# Side-chain swaps in a nanobody designed against HisA1

The target was 1-(5-phosphoribosyl)-5-[(5-phosphoribosylamino)methylideneamino] imidazole-4-carboxamide isomerase 1 (HisA1) from Ruegeria sp.

Target sequence: MMIYPTMELLDGRCVTLDKGNLDAPMIWHVDPVETAKGFAEAGAEWMHLTDFNALQGDSSNQDLVEELIRTAGLPIQLGGGIRSREQAEFWIEKGVGRVVIGTMAAYDPAAVAELAKYYPDQVVLAVDVWQGQVMTEGWRKSGAWTPEAFVKAFGNAPFAGILVTDIDSDMSDLDAQLGLISGLAEQAHSPVIASGVVRSKDDISRLKYLPNISGALVGRALFNKTITLEEAMETAQPNPEPVAEFL

Starting nanobody, numbered sequentially rather than by an antibody scheme: EVQLVESGGGLVQPGGSLTLSCAASGFTVSSNYLAWYRQAPGKKRELVAGITSSGSTVYMDSVKGRFTISRDNAKNSVYLQMNSLRAEDTAVYYCATYSQDWKGTFDYWGQGTLVTVSS

The predicted pose of the binder on its target:
Amino acid sequence: MMIYPTMELLDGRCVTLDKGNLDAPMIWHVDPVETAKGFAEAGAEWMHLTDFNALQGDSSNQDLVEELIRTAGLPIQLGGGIRSREQAEFWIEKGVGRVVIGTMAAYDPAAVAELAKYYPDQVVLAVDVWQGQVMTEGWRKSGAWTPEAFVKAFGNAPFAGILVTDIDSDMSDLDAQLGLISGLAEQAHSPVIASGVVRSKDDISRLKYLPNISGALVGRALFNKTITLEEAMETAQPNPEPVAEFL
Amino acid sequence: EVQLVESGGGLVQPGGSLTLSCAASGFTVSSNYLAWYRQAPGKKRELVAGITSSGSTVYMDSVKGRFTISRDNAKNSVYLQMNSLRAEDTAVYYCATYSQDWKGTFDYWGQGTLVTVSS
Repeated sequence: MMIYPTMELLDGRCVTLDKGNLDAPMIWHVDPVETAKGFAEAGAEWMHLTDFNALQGDSSNQDLVEELIRTAGLPIQLGGGIRSREQAEFWIEKGVGRVVIGTMAAYDPAAVAELAKYYPDQVVLAVDVWQGQVMTEGWRKSGAWTPEAFVKAFGNAPFAGILVTDIDSDMSDLDAQLGLISGLAEQAHSPVIASGVVRSKDDISRLKYLPNISGALVGRALFNKTITLEEAMETAQPNPEPVAEFL
Repeated sequence: EVQLVESGGGLVQPGGSLTLSCAASGFTVSSNYLAWYRQAPGKKRELVAGITSSGSTVYMDSVKGRFTISRDNAKNSVYLQMNSLRAEDTAVYYCATYSQDWKGTFDYWGQGTLVTVSS
């Protein structure tokens, strides 16, 4: 299972949102560029980047995101404010590894399915869930979709991944979050990436045993130092085959 | 303790220039994110520019190419060079930083400096 160290930007700062609340972010006192380089130095194969200004139609982070793409030293999957084919192509041409698309996919599934075909391995479908509904427009608007219907609408479209986020990440909801992710993973025709469920090594161990879970985002737990990136990646490794009956 | 003191505001004609200064104490500007925010009457406070500890910068769209954020580590200060000023740049400008400890994130704001752009 792949670990995606995750960075979220608001006003040029690394943040974590509590239940998507842009008005009261937790701000991490780290440098975004040095943090991303640290992900590469630790041996991460990918990072995930969300631009919360771009989700609101605000391009204040654009130069910083372009700098991260150039200098981080690992491929980036980028989400936030990608609402058209032209915007997706802009970031692909800047050298982003994958674009993460949610709102556009909810409003025009056919266009996003076509984009995934044209750019193999470069388009990730975002499924952002709050109280059983797919959220759009930066988690501010409940869409017309249940998560299951939304994933089905894309059929066999060749996404690089399906990124499932349960925005309501209360401790009492963890089993429900894993149930949602597992249920979508059973019907999906692309690999599922879990978001918002990793708080410790134990959560990585639980995800590792779910079928069709290709990866997990790890954000808050890295920044609050509950787990190191090296520990997360080690825990996510497949169990070795049993060969040591002679020990 | 963290303190931020802004200066350099005033009355200026459209097309003019001002330099805002933010003197910091209680922390090192080179080790922290600092930003300028502004608030016009009847409007919400908005980001103008920010600078990271590594020197990366962010700017709101309407000021790109006109404003420059910079810092002087020796003076422990952050600056906002404002060129080609417009009437819509009239606001109170605030210097801000953030700290984090085991209790959470804490915001620190200066008292603000008024910039008036008027013919």

All structures and binding changes were computational predictions, with nothing measured in the lab.

## 1. S54G and D107I

Swapping S54G in CDR2 and D107I in CDR3 was predicted to be severely damaging. In the starting design, binder S54 hydrogen-bonded to target D31 through both backbone and hydroxyl, while binder D107 had no stable target contact. Glycine has no hydroxyl to offer the aspartate, but the mutant could not be placed reliably, so neither swap could be singled out. The starting design remained the incumbent.

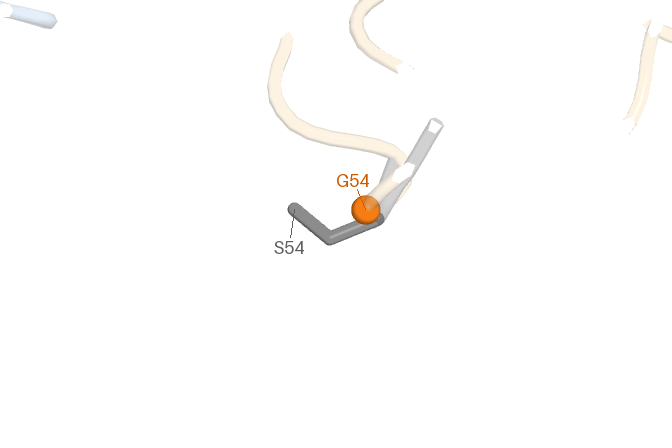
S54G with the old binder laid onto the new pose, old side chain in gray and new in orange; target residues, blue in close-ups, were too distant to draw. Dashes in these pictures mark polar contacts in a single prediction; the text follows the consensus of the predictions, so the two can differ.

## 2. G50A and S54G

With G50A and S54G, both in CDR2, predicted binding was probably weaker. Binder position 50 had no consistent target contact as either glycine or alanine. The pose shifted, and binder positions 53 and 54 both lost their hydrogen bonds to target D31. That loss could explain a decline, and the swaps were not kept.

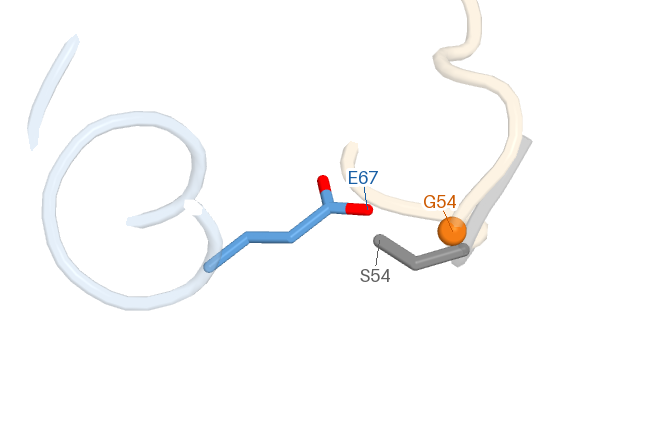
S54G and target E67, with the old binder superimposed on the new pose.

## 3. S54G and T105L

The mutant combining S54G with T105L ranked far worse than the incumbent. Binder G54 kept only the backbone hydrogen bond to target D31. In CDR3, T105 had rested against target I27 and hydrogen-bonded to its backbone, whereas leucine only grazed target P25 and I27. Binder Y33 also lost contact with target G12. Each swap removed a bonded hydroxyl, a plausible cost, though their shares could not be separated.

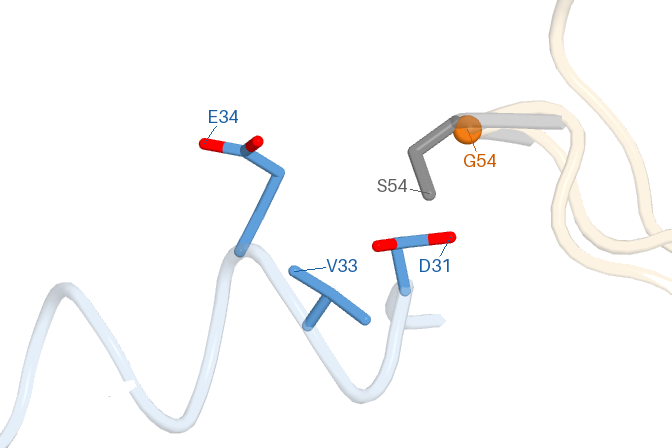
S54G beside target D31, V33 and E34.

## 4. S54G and G104S

Pairing S54G with G104S made predicted affinity fall sharply. The nanobody adopted a different pose, in which its position 54 had left target D31 and merely brushed target E67. Binder S104 lightly touched target K225, where the glycine had had no regular partner. These faint contacts apparently did not replace the original arrangement.

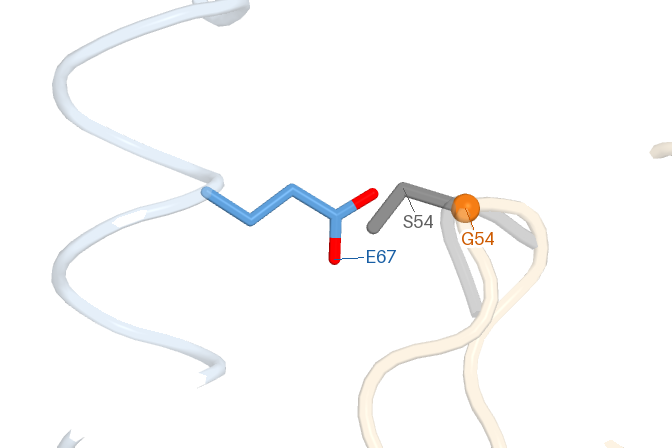
S54G near target E67, with the old binder overlaid on the new pose.

## 5. W102G, K103S and G104K

The adjacent CDR3 swaps W102G, K103S and G104K were predicted to be advantageous. None of the old residues had engaged the target consistently. Each new one lightly touched target M26, and binder G102 also reached target W28. Nearby, binder Q100 gained a hydrogen bond to the backbone of target H29. Removing a bulky tryptophan and relocating the flexible glycine may have let the loop settle closer. All three swaps were carried forward in the new incumbent.

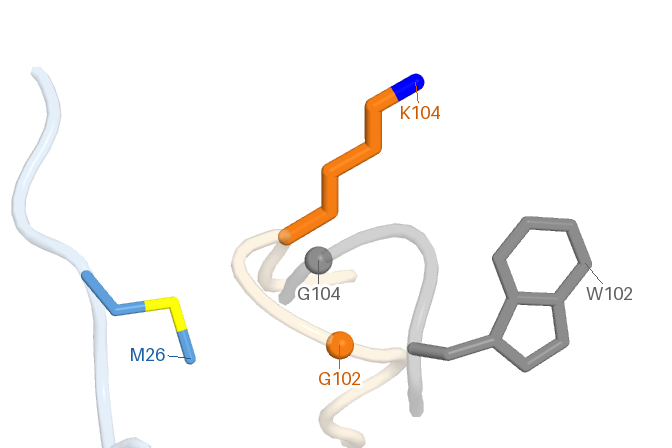
W102G and G104K with target M26.

## 6. S53H, S54G and S103E

Adding S53H, S54G and S103E made the nanobody far less likely to bind, by the model. In the incumbent, S53 and S54 had hydrogen-bonded to target D31, and binder S103 had skimmed target M26. Losing both CDR2 hydroxyls may have mattered, but without a dependable pose the contacts could not establish a cause.

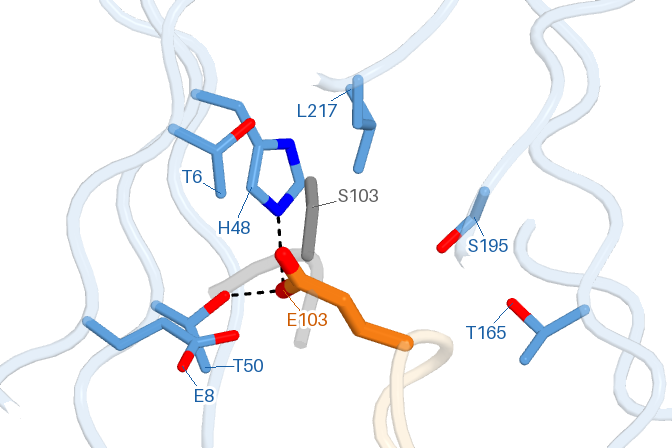
S103E with target T6, E8, H48, T50, T165, S195 and L217, the old binder laid onto the new pose.

## 7. Y59H and Q100W

Y59H in CDR2 together with Q100W in CDR3 ranked worse. Binder Y59 had shared a backbone-to-backbone hydrogen bond with target S60, which histidine hardly touched. Binder W100 still lay against target M26 and W28, but lacked the glutamine's packing and hydrogen bond at target H29. Framework D61 gained packing and a hydrogen bond at target S59, while coming close to the like charge of target D58. The lost bonds and possible repulsion may have outweighed that gain.

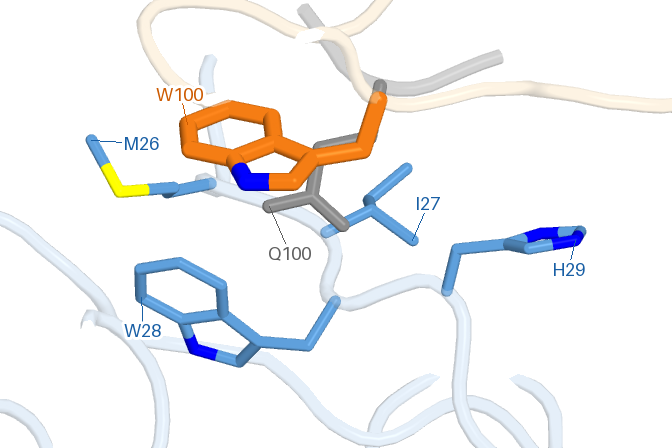
Q100W among target M26, I27, W28 and H29.

## 8. S53H, K64R and S103E

Predicted affinity rose with S53H, K64R and S103E. Binder H53 traded the serine's hydrogen bond to target D31 for packing along target H29, V30 and D31. Framework R64 preserved the lysine's bond to the backbone of target S59 and added a salt bridge with target D63.

Where serine had only grazed target M26, binder E103 lay against target M26, W28 and N224, hydrogen-bonded to that asparagine and formed a salt bridge with target R220. Binder Q100 lost its contact with target M26. Complementary charges at separate sites offered a likely explanation, though no swap was tested alone. Mutant 6 had also carried S53H and S103E, so their value seemingly depended on the accompanying swap. This mutant became the incumbent.

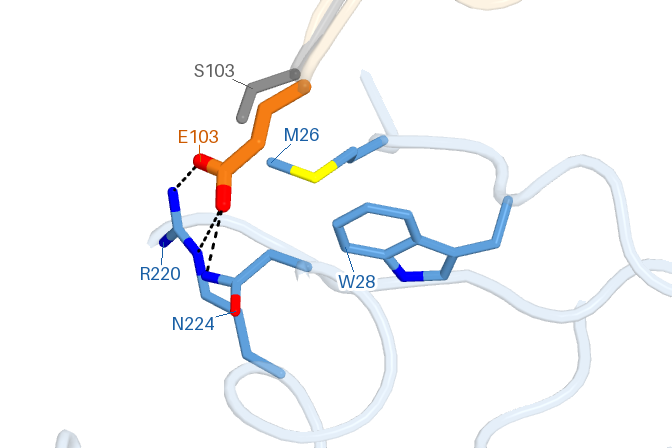
S103E with target M26, W28, R220 and N224.

## 9. V29F, S54G and D101E

V29F, S54G and D101E left predicted binding slightly weaker. Binder positions 29 in CDR1 and 101 in CDR3 had no lasting target contact before or after. Binder G54 retained the backbone bond to target D31 but gave up the serine's side-chain bond and packing, perhaps explaining the small decline. Contact with target M26 passed from binder E103 to Q100.

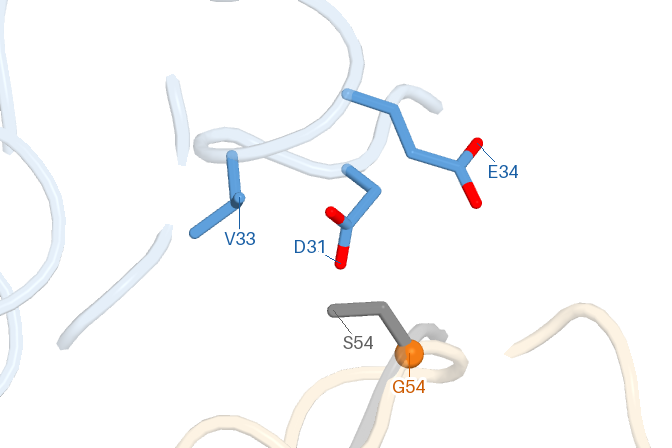
S54G next to target D31, V33 and E34.

## 10. S54G, S99V and D101E

The combination of S54G, S99V and D101E was predicted to be tolerated, ranking about level with the incumbent, which stayed. Binder G54 again held target D31 through its backbone alone, and binder V99 and E101 found no stable partners. Binder H53 gained a hydrogen bond to target H29, while binder Y33 and Y98 lost packing against target G12 and H29, respectively. Target M26 again switched from binder E103 to Q100. Gains and losses may have balanced, and the S54 hydroxyl appeared dispensable in this binder.

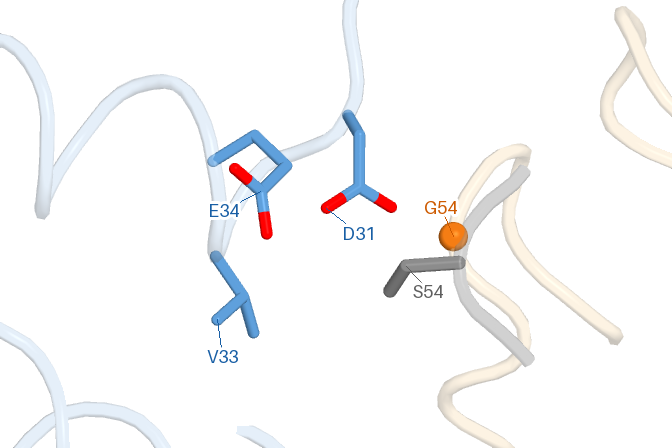
S54G shown with target D31, V33 and E34.

## 11. H53Q, S54G, A96V, S99T and D101E

The mutant carrying H53Q, S54G, A96V, S99T and D101E ranked slightly better. Binder Q53 kept the histidine's contact with target D31 and hydrogen-bonded to the backbone of target V30, while binder G54 maintained its backbone bond to target D31. In CDR3, T99 just reached target H29, whereas binder V96 and E101 made no persistent contact.

Binder Y98 gained a hydrogen bond to target R13, losing its bond to the backbone of target W28 and its packing against target H29. Binder Q100 took over target M26 from binder E103. Glutamine's flexible amide may suit the target's exposed backbone, but the small gain belonged to the whole set, which was carried forward as the incumbent.

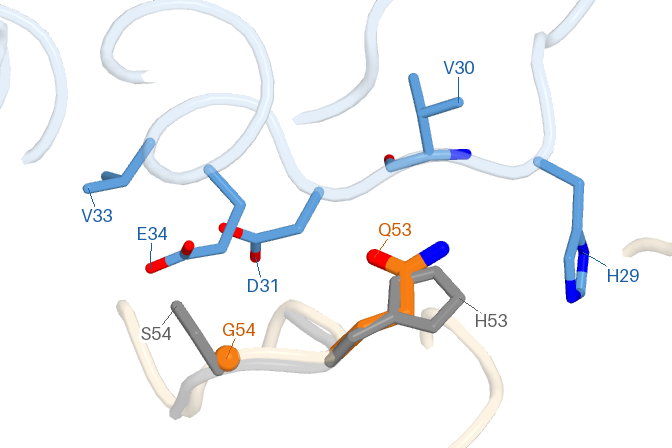
H53Q and S54G with target H29, V30, D31, V33 and E34.

## 12. T99K

T99K left predicted affinity essentially unchanged. The binder's threonine had only brushed target H29, and lysine found no steady partner. Position 99 seemed to contribute little directly, and the incumbent kept threonine.

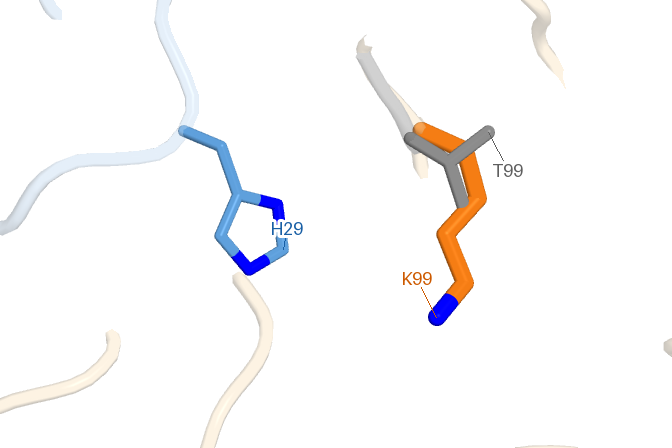
T99K near target H29.

## 13. Q53H and M60R

Q53H with the framework swap M60R ranked about the same as the incumbent. Binder H53 still lay against target D31 but lacked the bond to the backbone of target V30. Binder position 60 stayed in marginal contact with target S60, and binder D61 lost its hydrogen bond to target S59. Neither bond appeared essential here, and the swaps were not adopted.

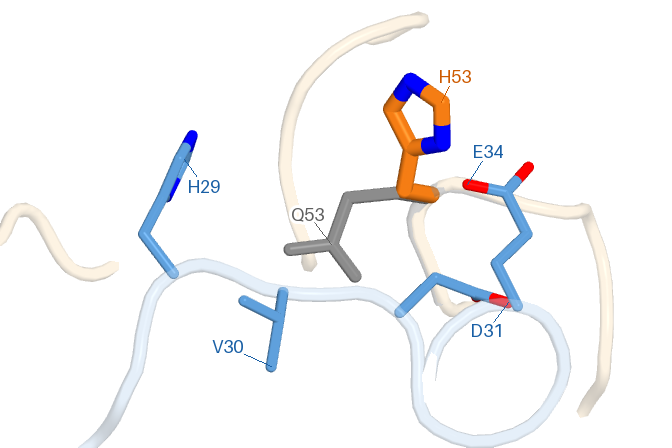
Q53H with target H29, V30, D31 and E34.

## 14. M60R

On its own, M60R was predicted to be tolerated, with no gain over the incumbent. Like methionine, the binder's arginine only skimmed target S60, and its charge formed no salt bridge. Read alongside mutant 13, this suggested that Q53H was also close to neutral.

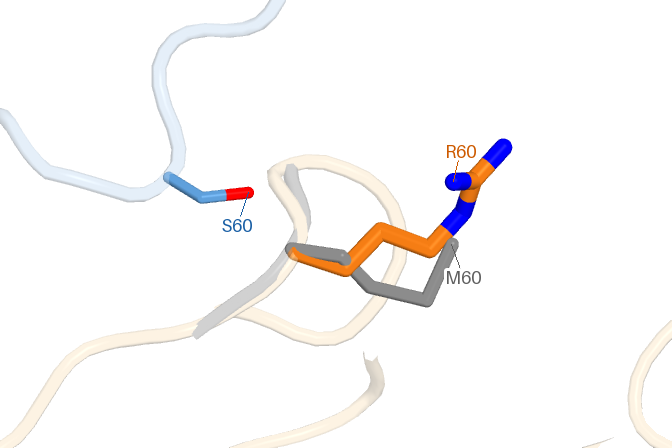
M60R beside target S60.

## 15. Q53H and E101Y

Predicted binding was far weaker with Q53H and E101Y. Binder Q53 had engaged target V30 and D31, while binder E101 had no regular contact, and the mutant yielded no trustworthy pose. Because Q53H had been tolerated in mutant 13, suspicion fell on the tyrosine, alone or in combination. The contacts did not explain why.

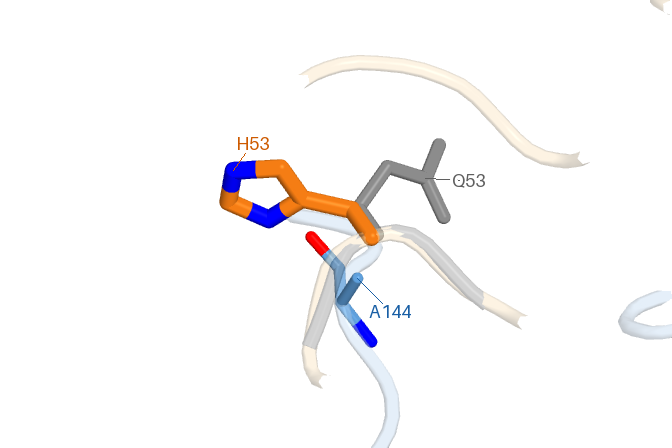
Q53H and target A144, with the old binder superimposed on the new pose.

## The final design and what the predictions favored

Mutant 11 was the overall best and ranked far better than the start. Its net swaps were S53Q, S54G, K64R, A96V, S99T, D101E, W102G, K103E and G104K.

Final sequence: EVQLVESGGGLVQPGGSLTLSCAASGFTVSSNYLAWYRQAPGKKRELVAGITQGGSTVYMDSVRGRFTISRDNAKNSVYLQMNSLRAEDTAVYYCVTYTQEGEKTFDYWGQGTLVTVSS

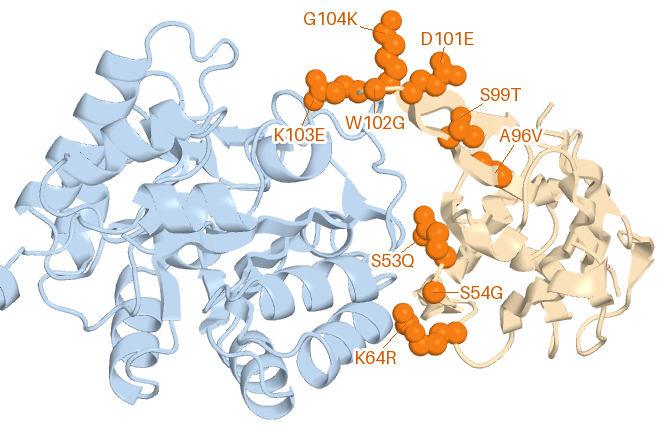
The final complex, with the target pale blue, the binder pale orange and side chains that differ from the start as orange spheres.

The predictions favored complementary charges, introduced together: glutamate at binder 103 facing target R220, and arginine at binder 64 facing target D63. They also favored polar side chains able to bond to the target's backbone, with binder Q100 at target H29 and binder T105 at target I27. Around target D31, binder T52 supplied a hydroxyl, position 53 accepted glutamine or histidine, and position 54 supplied a backbone hydrogen bond.

Other supports were never varied. Binder Y33, Y37, L47 and Y98 covered target D11 to R13, binder V58 lay against target G12, S60 and L64, and binder S56 bonded to target E67.

The predictions disfavored mutants that put hydrophobic residues in place of binder Q100 or T105, as well as those carrying Y59H, E101Y or D107I, although none of these swaps was isolated. Glycine at binder 54 depended on context, and the predictions argued against it in designs that lacked the reworked CDR3 and the salt bridges.